The starting design is a 94-residue minibinder set against a DM13 domain-containing protein from Cyanobacteriota.

Target sequence: MGAFSGANNHSTSGNVGVAIIAGVGGDLAFQDFATDADGELQGYLTIGGDLAKQTVDLGTLPATEGAFNVSFPGDTDISLFDTVVVTVGDVSVGTARVP

Starting binder: SNARKKIVELFTGSGSEEIKALAKKYLKEIAKALLSRDKKKVIKVIADAIRTLASKAPDIDKKEAEEVINAVKNDPEALKKFVKELGIRVHHFN

This is the structural model for those sequences.
């Protein structure tokens, strides 16, 4: 759990951890992140990797490789979301189960 | 233990608007330190946070604050319990 798999003929690797602060929000920590996708990377917390269901928009990722953190707000029921999806535009390039 | 409870309450929403804002800031810093797996950084951030919040709270003296810091620093189970009481859950990959 926490390891990225590629999607839609893209290779994406790395790991994600999570810290949740009750009533405040949380952070996802990306480690050893890498992707062969070109373009601006967007992040989402999702239900089962499904971008058509309810999502938490993490915004543009602050880096395209390596180690970085992404914050999410505390007003979302985080227990609903189990999968991080990274996209370029509308195309998923990688997914990771949240540990 | 009564001091620990008072300090946890400062982190979790007790106090002035200034204290509440600092508490949110420190909770995020503690969470980031926990994600980094750097125990020395975790202890430093917690110590700094307790000292700052206690300095702005009239019912917690400096000696009480230092006792809580030392308990957390010297006992891994106390640290784990304190983090849980702050409402922080951390899940690492693998």

The binder's second helix lies across the target's strands: Leu27 and Ala31 meet target Ile21, Lys24 and Lys28 meet target Val24, and Leu35 covers a patch around target Ala19. The binder's C-terminal stretch pairs with a target strand through backbone hydrogen bonds, and its Phe93 rests near target Asn15 and Val16.

All structures here, and every gain, loss or neutral effect, are computational estimates rather than measurements. Each variant edits the best binder so far, called the working design, and is compared with it.

## Lys32 to Arg and Phe93 to Tyr

Lys32, in the second helix, only grazes target Asp27 and Asn69, while Phe93, in the terminal loop, touches target Gly2, Asn15, Val16 and Gln31. With Arg and Tyr in their places, predicted recognition of the target is better, and both edits are kept.

Arg32 forms a salt bridge with target Asp27 and a hydrogen bond to target Ser71, while Tyr93 retains the old contacts. Arginine's broad charged tip plausibly helps, but the edits' contributions cannot be separated.

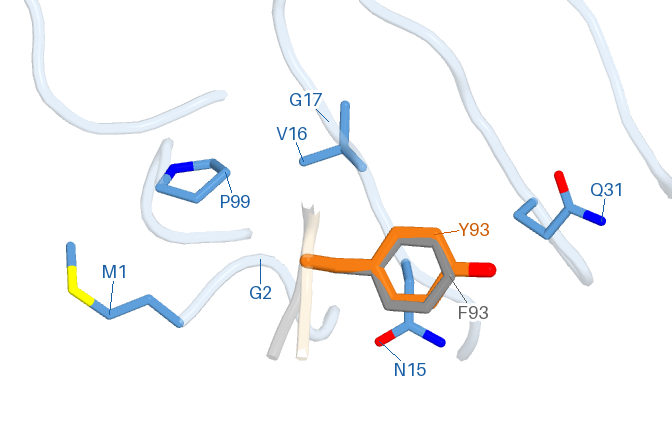
Phe93 to Tyr, with the old side chain gray, the new one orange, and target residues including Asn15, Val16 and Gln31 blue. Only one of the repeated predictions is pictured each time, with dashes for its possible hydrogen bonds; the text counts only contacts that most of the models share.

## Phe11 to Ala

Phe11, in the first helix, has no lasting contact with the target. Alanine brings a decline in predicted affinity.

Ala11 brushes target Val24, but binder Lys28 and Val90 lose contacts and Gly87 loses its backbone hydrogen bond. The large ring may support the fold that positions these residues.

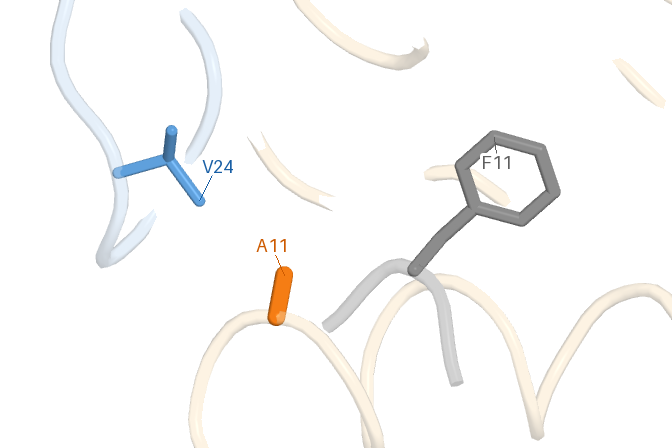
Phe11 to Ala near target Val24, with the old binder laid onto the new pose.

## His91 to Gln

His91, in the binder's strand, pairs its backbone with target Val18 and leans against both that residue and target Pro99. Carrying glutamine, the binder forms a far weaker modelled interaction.

Gln91 keeps the pairing and the Pro99 contact and adds a hydrogen bond to target Met1, but stops packing against Val18. The flat ring's fit seems worth more than the added bond.

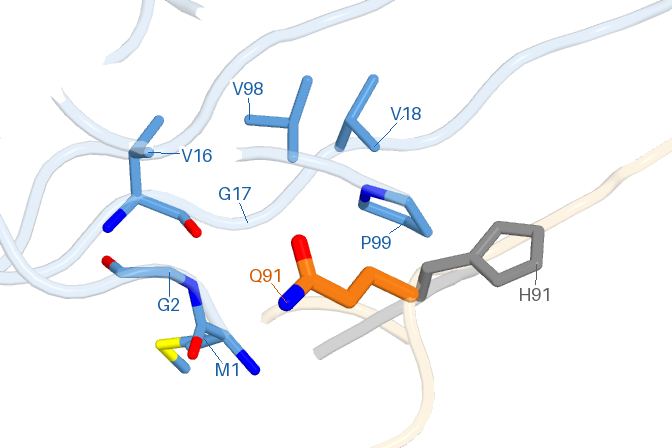
His91 to Gln beside target Met1, Val18 and Pro99.

## Ser16 to Asp

Ser16 sits in a loop without steady target contact. Introducing aspartate leaves predicted affinity about the same, and the edit is not kept. Asp16 also finds no partner on the target, probably explaining why its charge matters little.

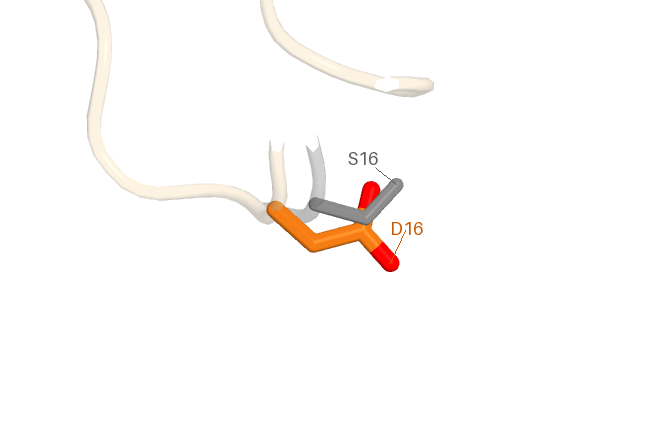
Ser16 to Asp, with no target residue close enough to draw.

## Arg89 to Tyr

Arg89, in the strand, shares a backbone hydrogen bond with target Ile20. The tyrosine edit is predicted to be affinity-reducing. That bond survives, so the contacts do not explain the loss.

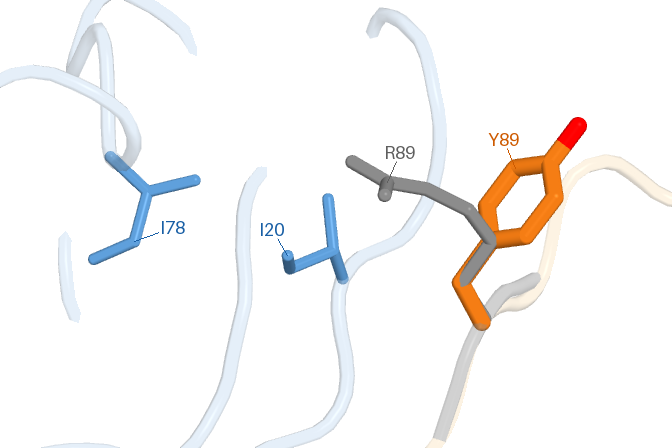
Arg89 to Tyr beside target Ile20 and Ile78.

## Tyr93 to Met

Tyr93 lies against target Gly2, Asn15, Val16 and Gln31. Following the edit to methionine, computed affinity decreases. Met93 touches only target Met1 and Asn15, suggesting that a flexible chain covers this patch less well than a ring.

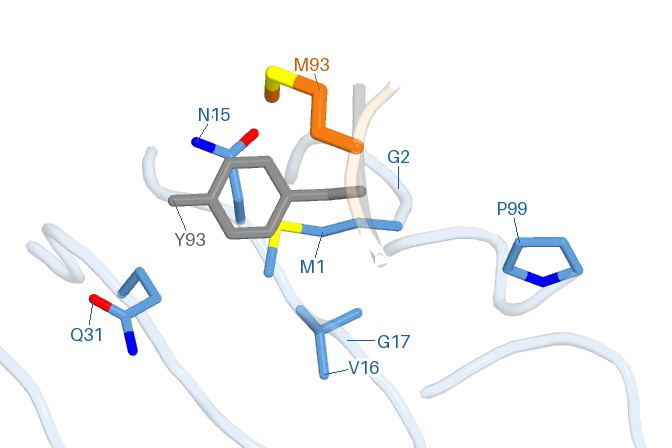
Tyr93 to Met among target Met1, Asn15, Val16 and Gln31.

## Ala31 to Val and Arg32 to His

In the second helix, Ala31 touches target Ile21 and Arg32 bonds with target Asp27 and Ser71. In the variant with Val and His, predicted recognition is poorer.

Val31 additionally reaches target Ala19 and Asp27. His32 hydrogen-bonds to Asp27 but lacks the salt bridge and the Ser71 bond. Elsewhere, binder His91 gains a bond to target Pro99, while binder Lys28, Leu35 and Ile88 lose contacts. Lost charge, crowding by valine, or both could be responsible.

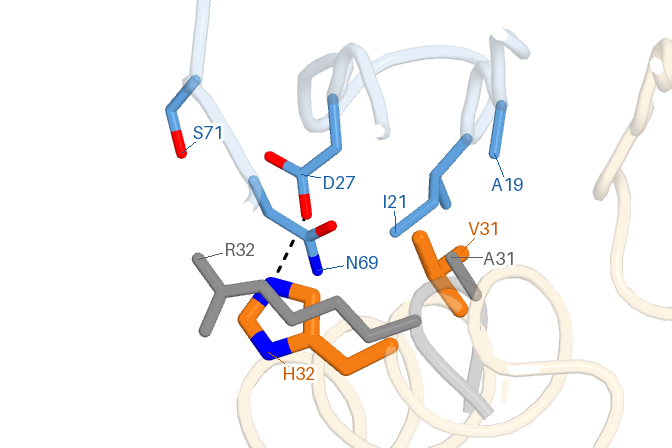
Ala31 to Val and Arg32 to His near target Ile21, Asp27 and Ser71.

## Gly87 to Val

Gly87, in the loop before the strand, makes a backbone hydrogen bond with target Ala22. Valine brings a steep decline in predicted affinity.

The variant cannot be placed reliably on the target. Glycine allows backbone angles that branched valine resists, and the turn into the strand may need them.

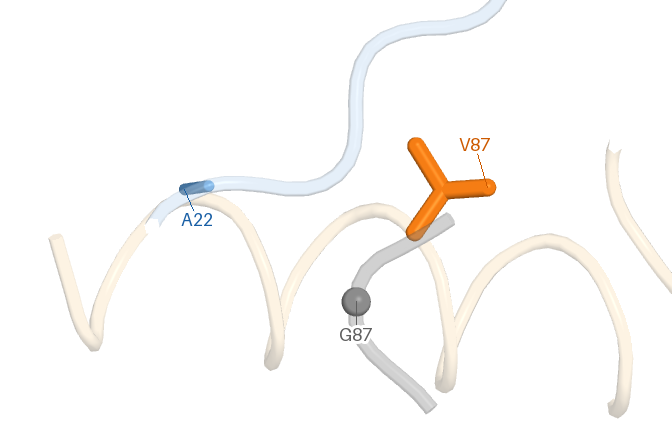
Gly87 to Val beside target Ala22.

## Tyr93 to Pro

Tyr93 still spans target Gly2, Asn15, Val16 and Gln31. Carrying proline, the binder forms a modelled interaction that roughly matches the working design's, so tyrosine stays.

Pro93 touches target Asn15, Val16, Gly17 and Gln31 and adds a backbone hydrogen bond to Asn15. A compact, rigid ring can apparently stand in for an aromatic one.

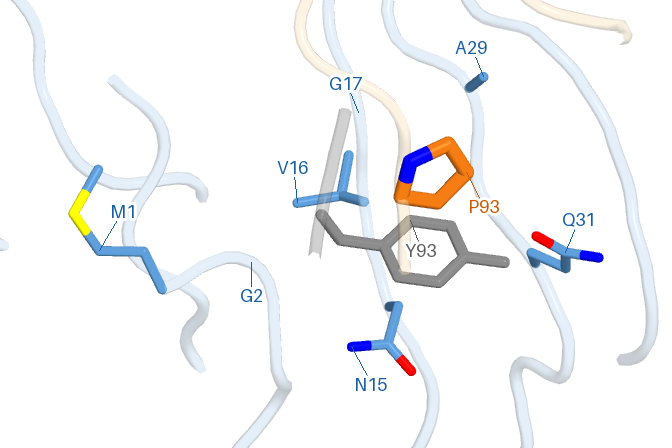
Tyr93 to Pro among target Asn15, Val16, Gly17 and Gln31.

## Tyr93 to Leu

Leucine now replaces the tyrosine on that same patch. Introducing it lowers predicted affinity sharply.

Leu93 retains target Asn15 and Gln31 but misses Gly2 and Val16. Hydrophobicity alone seems insufficient, though the contacts do not explain why leucine fares worse than methionine.

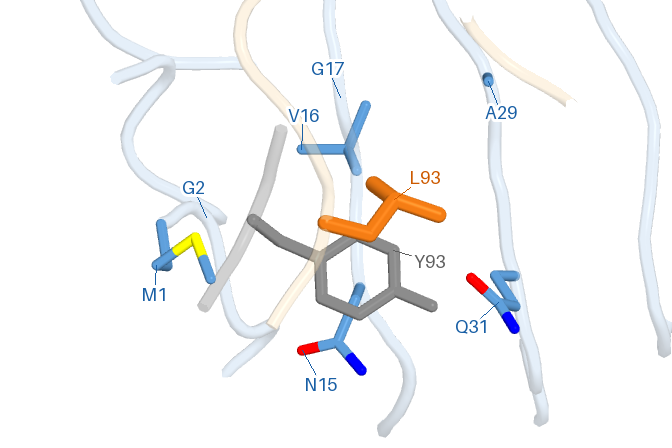
Tyr93 to Leu among target Gly2, Asn15, Val16 and Gln31.

## Lys24 to Arg

Lys24, in the second helix, rests against target Val24. The arginine edit is computed to be essentially affinity-neutral and is not kept. Arg24 makes the same contact, which the hydrocarbon stem of either residue can presumably supply.

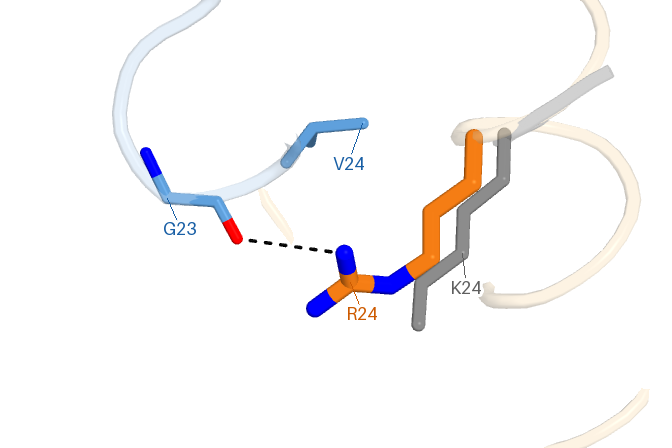
Lys24 to Arg beside target Gly23 and Val24.

## Lys28 to Arg

Lys28, one helical turn along, touches target Ile21 in the working design. Following the edit to arginine, predicted affinity increases, and Arg28 is carried forward.

It keeps that contact, forms a salt bridge with target Asp27, and hydrogen-bonds to the backbone of target Val24, Gly26 and Phe72. These bonds may help, perhaps by steadying a flexible side chain against Ile21.

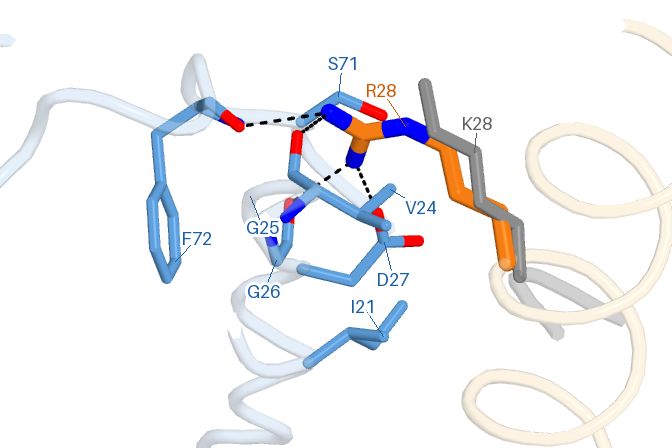
Lys28 to Arg among target Ile21, Val24, Gly26, Asp27 and Phe72.

## Leu35 to Pro

Leu35, in the second helix, covers target Val18, Ala19, Asp27 and Ala29. In the proline variant, predicted recognition is far poorer.

No dependable bound arrangement emerges. Proline lacks both leucine's reach and a backbone amide hydrogen, so it probably harms packing and helix together.

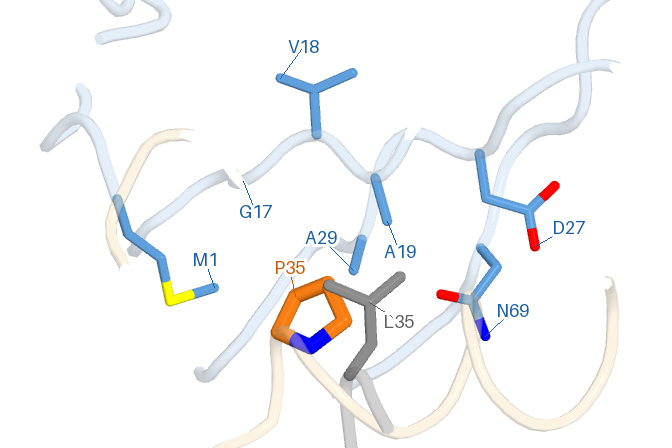
Leu35 to Pro near target Val18, Ala19, Asp27 and Ala29.

## Arg32 to Trp

Arg32 holds target Asp27 by a salt bridge and target Ser71 by a hydrogen bond. With tryptophan, computed affinity falls below the working design's.

Trp32 touches and hydrogen-bonds to Asp27, but the charge pairing and Ser71 bond disappear. Binder Arg28 and Leu35 also lose contacts, although Tyr93 regains target Gly2. This acidic spot appears to prefer a positive partner.

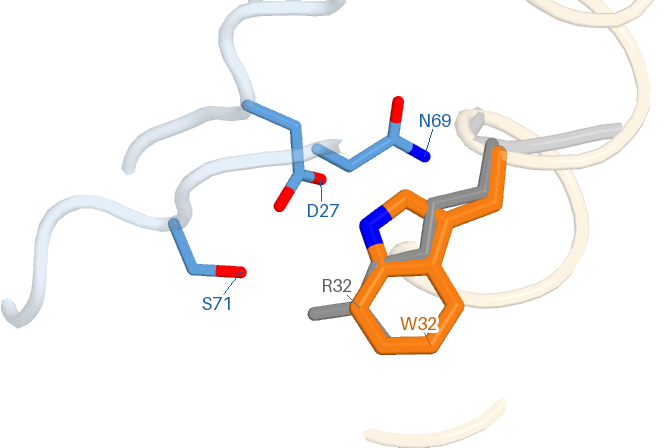
Arg32 to Trp beside target Asp27, Asn69 and Ser71.

## Tyr93 to Glu

In the working design, Tyr93 touches target Asn15, Val16 and Gln31. Carrying glutamate, the binder is expected to interact more weakly. Glu93 contacts only target Met1, probably because the uncharged patch offers its carboxylate little.

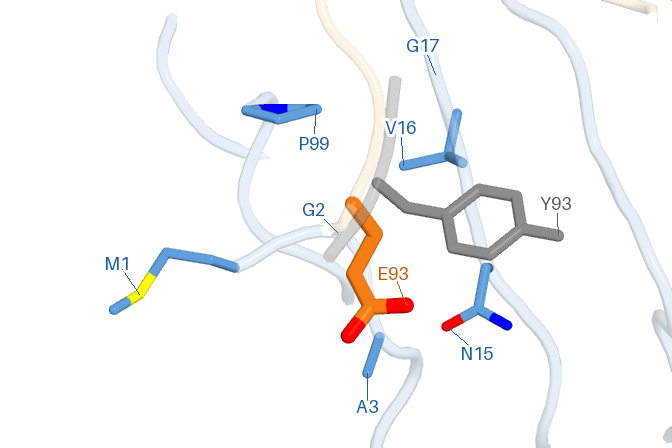
Tyr93 to Glu near target Met1, Asn15 and Val16.

## Arg28 to Val

Arg28 touches target Ile21 while bonding to target Asp27 and nearby backbone. Introducing valine raises predicted affinity, and the edit is kept.

Val28 retains only the Ile21 contact. Binder Arg32 gains target Asn69 and Tyr93 gains target Gly2, while binder Leu35 and Val90 lose contacts. Arginine's polar bonds here are evidently dispensable. A short hydrophobic side chain may sit steadily against Ile21 without them, though the contacts alone do not explain the gain.

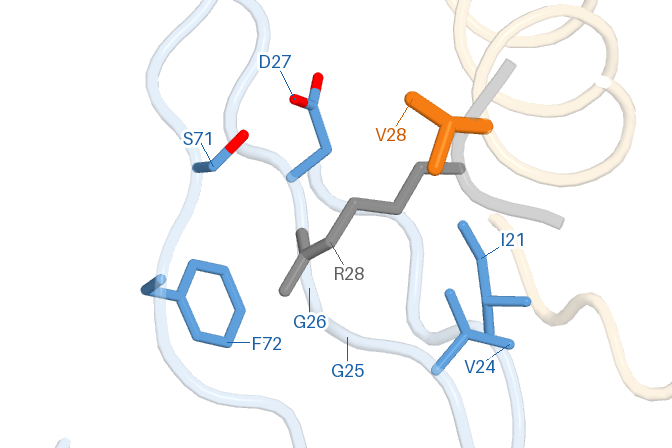
Arg28 to Val near target Ile21, Val24 and Asp27.

## The resulting design

The best design carries Lys28 to Val, Lys32 to Arg and Phe93 to Tyr, and is predicted to bind far better than the start.

Final binder: SNARKKIVELFTGSGSEEIKALAKKYLVEIARALLSRDKKKVIKVIADAIRTLASKAPDIDKKEAEEVINAVKNDPEALKKFVKELGIRVHHYN

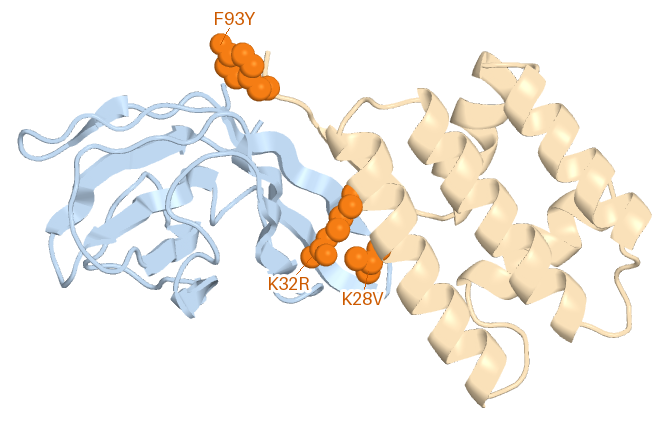
The whole final complex, with the target pale blue, the binder pale orange, and side chains that differ from the start as orange spheres.

The predictions favor a binder that pairs its backbone with the target's through positions 87, 89, 91 and 94, and lays a helix over the neighboring hydrophobic surface. On that helix, Leu27, Val28 and Ala31 surround target Ile21, Leu35 covers the patch at target Ala19, and Arg32 supplies a positive charge for target Asp27. At binder position 28, compact valine is preferred to arginine, and arginine to lysine.

Along the paired stretch, they favor glycine at 87, arginine at 89, histidine at 91, and a ring such as tyrosine or proline at 93. They disfavor methionine, leucine or glutamate at 93, tryptophan at 32, proline at 35 and valine at 87, as well as trimming binder Phe11, even though it makes no steady contact with the target.